Q: The target is a type II toxin-antitoxin system RelE/ParE family toxin: MNQITFTRRALRDIKKLSLESQHRTELTIDALFDDVRAGDSLHGKWEGYWKLRAGDYRIIYLIKDESHVEIQYVRHRRKAYQRR

The starting nanobody, numbered sequentially along its chain, is: EVQLVESGGGLVQPGGSLRLSCAASGVSSLADAMGWFRQAPGKGREFVATHEDYLGDGRTNYADSVKGRFTISRDNAGNSVYLQMNSLRAEDTAVYYCLFASYSLYRGSVKYQYWGQGTQVTVSS

Modelled complex:
């Protein structure tokens, strides 16, 4: 089972979500326990980052090694377009 | 694989102090608890102290028998929990077990939990 860690920013982002969005985000993140590459890799200025989709939210993560991912932040898909 | 490594047990005189440590590796959760249970010879395992973490907000709980004498603390960066045991008494003699439990944010049910191998604490004159 892979290790999943969270930045302080990621925890604050999740805390601000509705309970329903927190639940959806948690279930979506749990896919990373089985596969660090469950999301989509990003390109350009986001090279090296990965994302998962949880409804209208995007979960941005880094693969730290073959069995460890770190959740960087969670943003609404509109805000993800505007800034990091 | 989650692993819990306990340390800090030993022999101490009544009134003395010990500090237990438990290091977790391979754990991760949005809501979890780390803590200590103990088991004296011929008795069941009893709750001692927990540090619960919910989305970064921590809370501690203690058994009545140890309040004011024991202090639990947690180092989230190292994913370690500590139990400072002061004013030790003979009845504190037991094997102390570290616990890690992960909870679902939805309905609060336990997702998984792991126990350490235990560390012996002996309080004797």
């Amino acid at each position: 089972m892979n290790q999943i860690t969270f930045t302080r920013r990621a925890l604050r982002d999740i805390k601000k979500l509705s309970l329903e969005s927190q639940h959806r985000t948690e279930l979506t993140i749990d896919a990373l326990f089985d596969d660090v590459r469950a999301g989509d890799s990003l390109h350009g200025k986001w090279e090296g980052y990965w994302k998962l989709r949880a409804g209208d939210y995007r979960i941005i993560y880094l693969i730290k090694d073959e069995s460890h991912v770190e959740i960087q932040y969670v943003r609404h898909r509109r805000k993800a377009y505007q800034r990091r | 694989e989650v692993q819990l490594v306990e340390s800090g047990g030993g022999l101490v005189q009544p009134g003395g102090s010990l500090r237990l440590s438990c290091a977790a590796s391979g754990v991760s959760s949005l809501a979890d608890a780390m803590g200590w249970f103990r088991q004296a010879p011929g008795k069941g395992r009893e709750f001692v102290a927990t540090h619960e973490d919910y989305l970064g907000d921590g809370r501690t709980n203690y058994a009545d028998s140890v309040k004011g004498r024991f202090t639990i603390s947690r180092d989230n960066a190292g994913n370690s929990v500590y139990l400072q045991m002061n004013s030790l008494r003979a009845e504190d003699t037991a094997v102390y077990y570290c616990l890690f439990a992960s909870y679902s944010l939805y309905r609060g049910s336990v997702k998984y939990q792991y126990w350490g191998q235990g560390t012996q604490v002996t309080v004797s004159s």

A: All structures and outcomes here are computed rather than measured, with binding judged by how a prediction rates each variant's interface.

Q: How does L55→F + S104→D fare in the binder?

A: It scores below the starting design, our initial reference. L55 in CDR2 rests against target K15, and S104 in CDR3 grazes target E26. The variant has no reliable pose. A bulkier ring or an acid beside E26 could be responsible, but their effects cannot be separated.

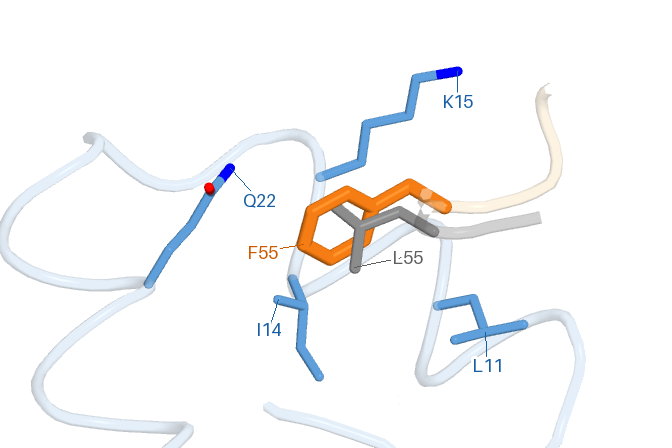
L55→F is overlaid on the earlier pose near target L11, I14, K15 and Q22, with the old side chain gray, the new one orange and target residues blue. Dashes in these pictures mark polar contacts in a single prediction; some don't hold up in repeat predictions, and the text doesn't count them.

Q: What about L30→S + S104→T?

A: This pair falls below the reference. L30 in CDR1 packs against target F6 and E26, and serine would offer much less nonpolar surface. However, threonine arrives at 104 simultaneously, and the prediction cannot place this binder confidently, so the cause stays open.

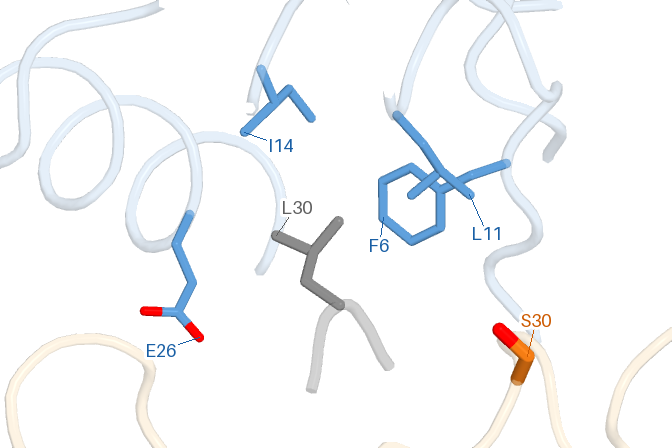
L30→S is overlaid on the earlier pose beside target F6, L11, I14 and E26.

Q: And S28→F?

A: It scores below the reference. S28 in CDR1 sits against target I4 and hydrogen-bonds to its backbone. Phenylalanine has no hydroxyl and needs more room, which may explain why no dependable pose emerges.

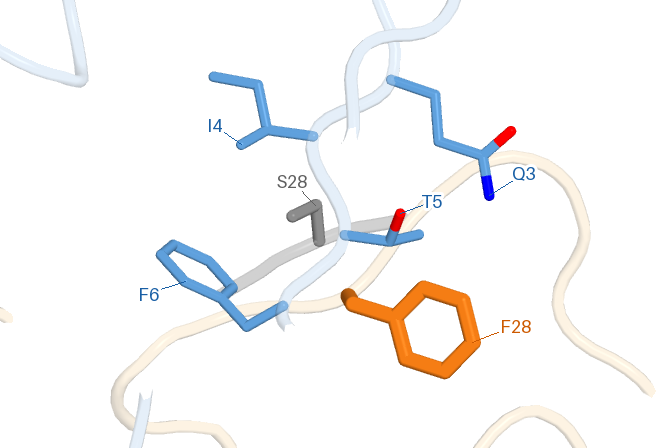
S28→F is superposed on the earlier pose, with target Q3, I4, T5 and F6.

Q: What does L30→Y do?

A: The variant lands below the reference, with its placement uncertain. Tyrosine may be too large for the space leucine fills against target F6 and E26.

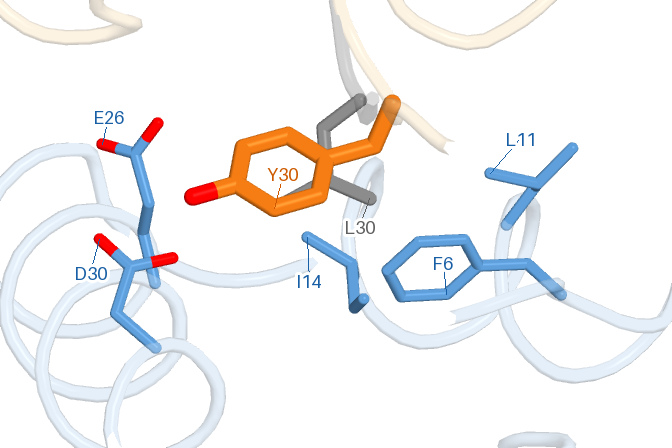
L30→Y appears on the earlier pose near target F6, L11, I14, E26 and D30.

Q: How about L105→W?

A: Its score is below the reference's. L105 in CDR3 lies against target E26 and hydrogen-bonds to it through the binder's backbone. Tryptophan yields no convincing pose, perhaps because the loop as it stands cannot accommodate the ring.

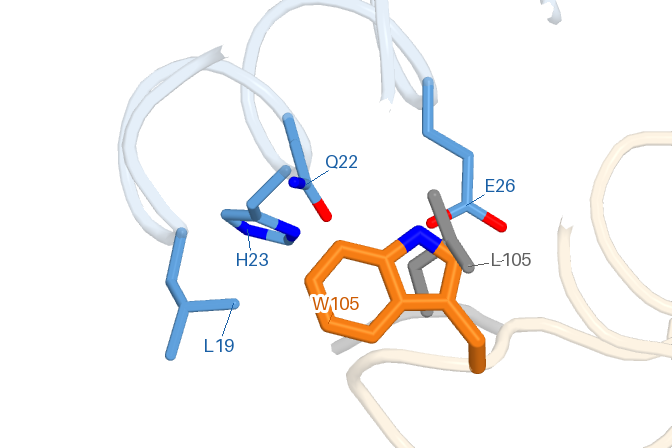
L105→W is shown with target L19, Q22, H23 and E26.

Q: What happens with D32→N + Y106→G?

A: It scores above the reference and replaces it. Position 32 in CDR1 makes no lasting target contact either way. In CDR3, Y106 leans on target H23, whereas glycine only brushes L19 and Q22.

Elsewhere, binder Y54 gains a hydrogen bond to target Q22, and L105 packs against that same residue. Binder S28 trades its packing on target I4 for F33, and Y112 leaves target M1. Removing the ring may let the loop settle differently, though this pair alone cannot assign the credit.

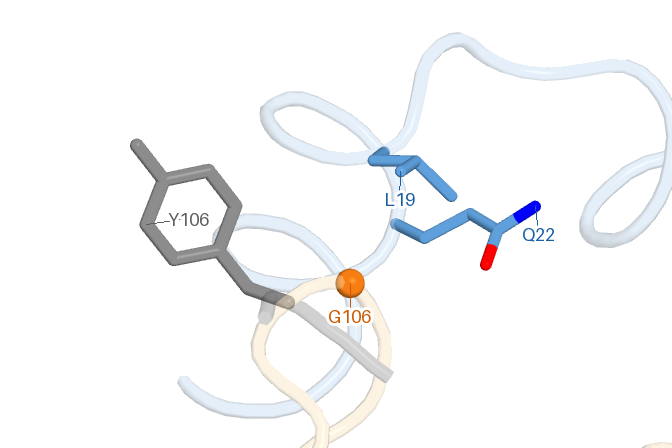
Y106→G is shown near target L19 and Q22, with the old binder overlaid on the new pose.

Q: What comes of G26→W?

A: This comes in above the reference and is kept. The CDR1 glycine has no steady target contact, and tryptophan just reaches target F33. An aromatic neighbour is chemically reasonable, but so light a touch hardly explains the gain.

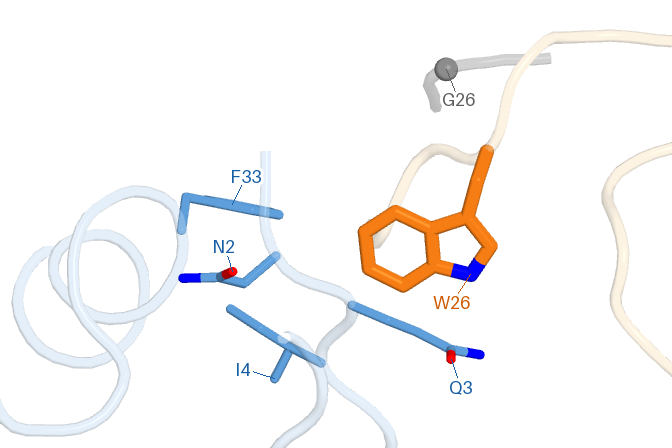
G26→W is drawn with target N2, Q3, I4 and F33.

Q: And L30→P?

A: It scores above the reference and is carried forward. Proline keeps leucine's contact with target F6 but gives up E26, against which binder K111 now packs. Given the earlier serine and tyrosine variants, the position seems to suit a compact nonpolar residue. Proline may also stiffen CDR1.

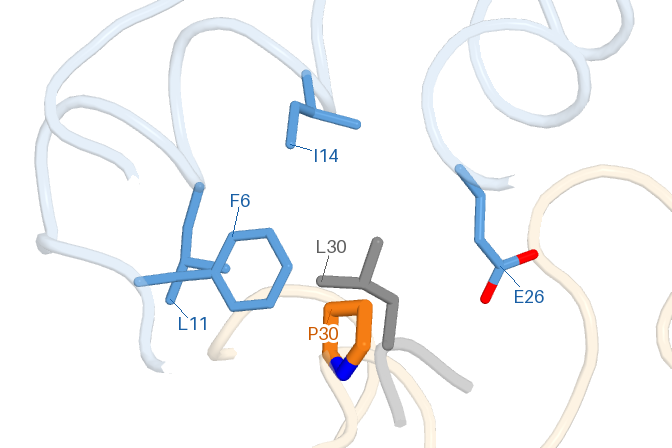
L30→P is shown beside target F6, L11, I14 and E26.

Q: How does V27→H + S104→N compare?

A: It scores about level with the reference, which stays. Neither residue at 27 in CDR1 engages the target steadily. S104 skims target H23 and E26, asparagine skims only E26, and binder K111 loses its packing there. Both substituted positions appear peripheral.

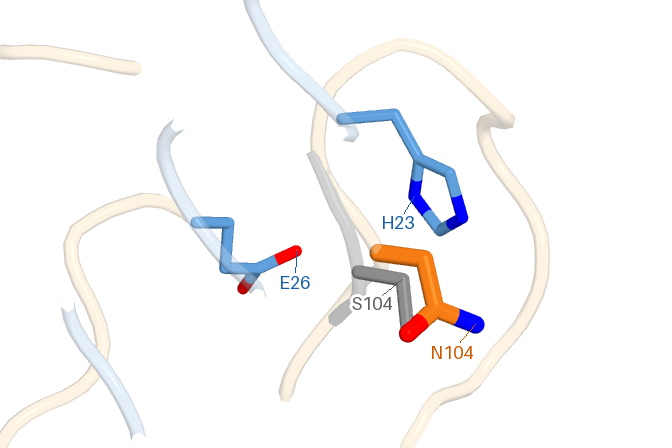
S104→N is drawn with target H23 and E26.

Q: What does L105→W do on the current reference?

A: This time it scores above, and becomes the new reference. Leucine packs against target Q22 and E26. Tryptophan keeps both and adds F6, I14, T25 and I29, while the backbone hydrogen bonds to target H23 and E26 persist. Binder P30 also reaches target L11, and S28 loses a contact with I4.

The broad ring suits this largely nonpolar patch. Since the same substitution scores below the starting design, its benefit apparently depends on the intervening changes, plausibly the neighbouring glycine.

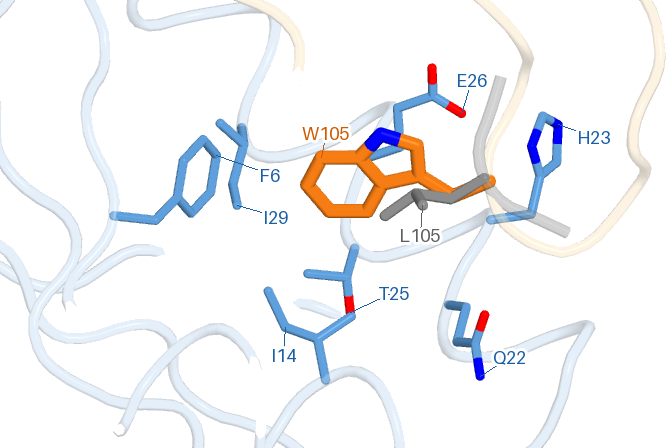
L105→W is shown among target F6, I14, Q22, H23, T25, E26 and I29.

Q: What if G106→Y restores the original residue?

A: The score drops far below the reference. Tyrosine again rests on target H23, replacing glycine's light touch on L19 and Q22. Binder W26 gains packing on target M1, and S104 a hydrogen bond to E26. But binder Y54 loses its bond to target Q22, and W105 loses both its Q22 packing and its backbone bond to H23.

This isolates position 106 and suggests that glycine provides the room or flexibility its neighbours need.

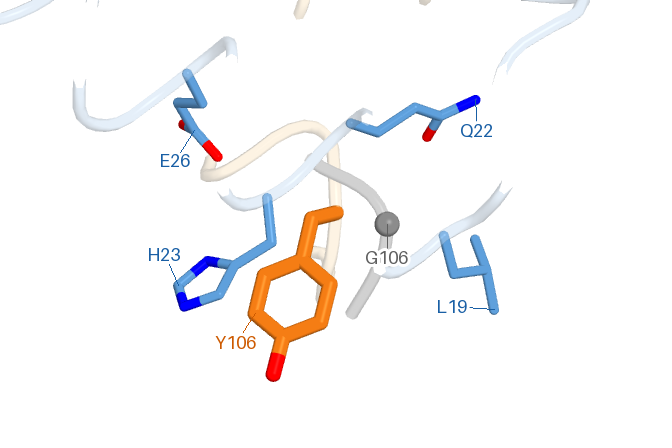
G106→Y is drawn beside target L19, Q22, H23 and E26.

Q: What about R107→V + K111→Y?

A: That scores far below the reference, with no trustworthy pose. In CDR3, R107 forms a salt bridge with target E20 and lies against H23, while K111 pairs with target E26 and D30. Removing both positive charges probably leaves these acids without partners, though each substitution's share is unclear.

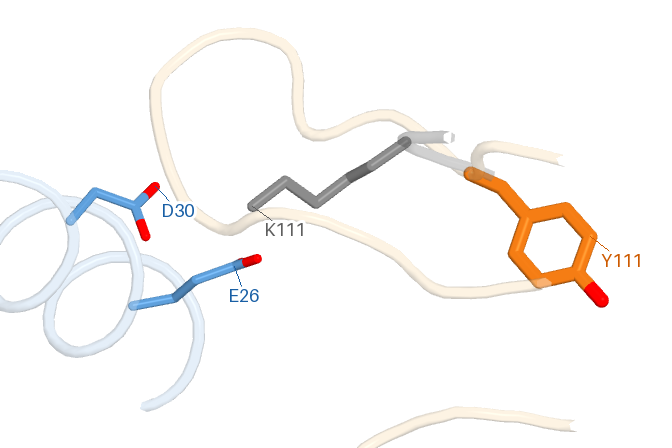
K111→Y is overlaid on the earlier pose near target E26 and D30.

Q: And Y54→R?

A: It ends up below the reference. Arginine at this CDR2 position still hydrogen-bonds to target Q22, but CDR3's contacts shift. New hydrogen bonds link binder S104 and the G106 backbone to target E26, and W105 to the backbone of target Q22. Meanwhile, W105 loses its packing on target T25 and its backbone bond to H23. The seating of the tryptophan may matter more than the added bonds.

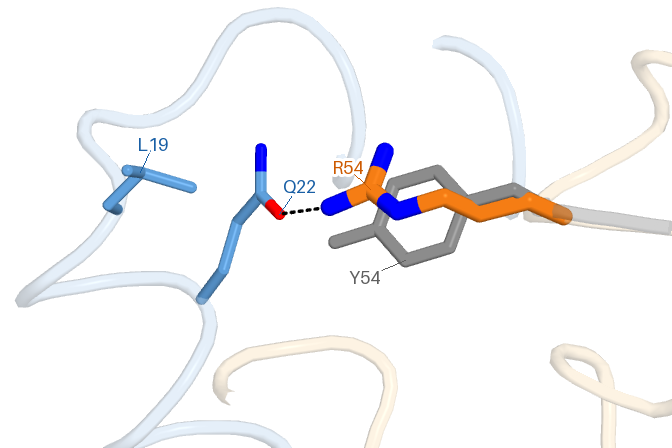
Y54→R is shown with target L19 and Q22.

Q: How does R107→S fare?

A: Serine scores below the reference. Arginine's salt bridge to target E20 and its packing on H23 vanish with nothing steady in their place, and binder W105 loses its backbone bond to H23. Both length and positive charge seem useful here.

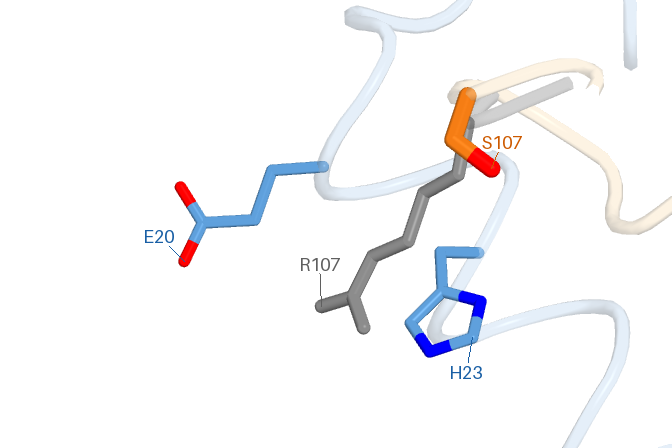
R107→S is drawn near target E20 and H23.

Q: What is the effect of L55→V?

A: It puts the variant far below the reference. Leucine covers target L11, I14 and K15, whereas the shorter valine reaches only I14 and K15. The size of the drop suggests that filling this nonpolar spot matters greatly.

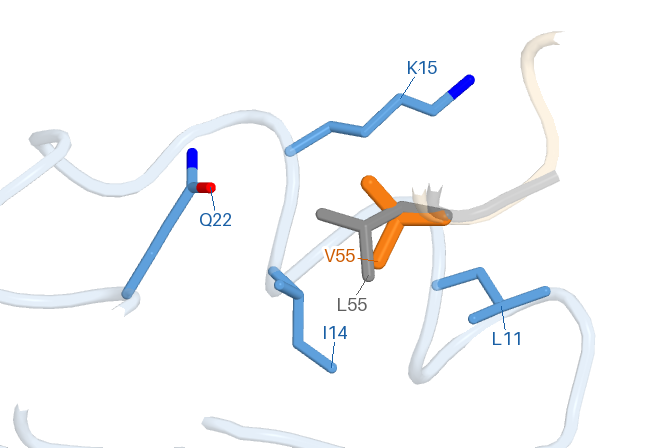
L55→V is shown beside target L11, I14, K15 and Q22.

Q: And K111→F?

A: The variant scores far below the reference and cannot be placed with confidence. Phenylalanine cannot reproduce lysine's salt bridges to target E26 and D30. With R107 intact here, the result points to a need for positive charge at 111 itself.

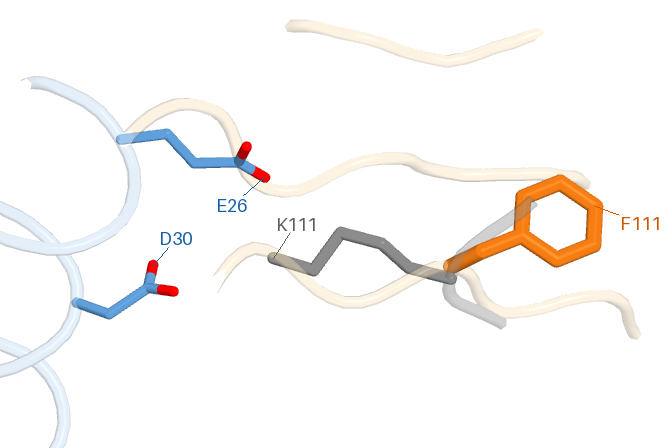
K111→F is superposed on the earlier pose, with target E26 and D30.

Q: Which design is best overall?

A: The one carrying G26→W + L30→P + D32→N + L105→W + Y106→G. It scores far above the start, and its predicted interface is moderately confident.

Its sequence is: EVQLVESGGGLVQPGGSLRLSCAASWVSSPANAMGWFRQAPGKGREFVATHEDYLGDGRTNYADSVKGRFTISRDNAGNSVYLQMNSLRAEDTAVYYCLFASYSWGRGSVKYQYWGQGTQVTVSS

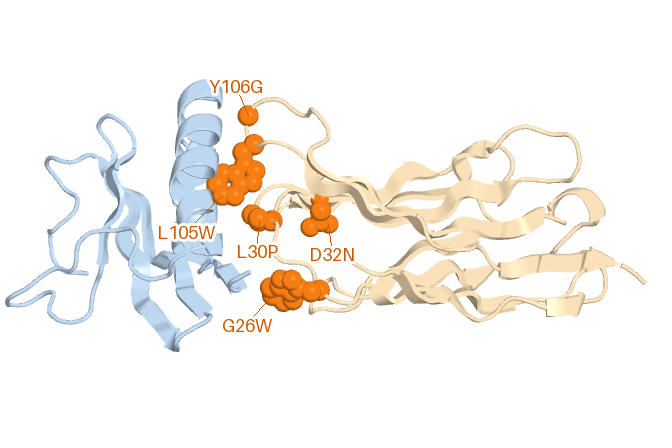
The whole final complex has the target in pale blue, the binder in pale orange and side chains that differ from the start as orange spheres.

Q: What does this target want from a binder?

A: The predictions favor a well-filled nonpolar patch with matching charges around it. A large aromatic at binder position 105 spans target F6, I14, Q22, T25, E26 and I29, apparently helped by glycine at 106. Compact P30 covers target F6 and L11, while L55 has the reach for L11, I14 and K15. Tyrosine is preferred over arginine at 54, facing target Q22.

Among the charges, binder K111 pairs with target E26 and D30, and R107 with target E20. Binder D57 pairs with target K15, although no variant tests it.

The predictions argue against removing the positive charges at 107 and 111, shortening L55, or placing tyrosine at 106. Aromatic rings at 28 and 30 are also disfavored, at least in the starting design.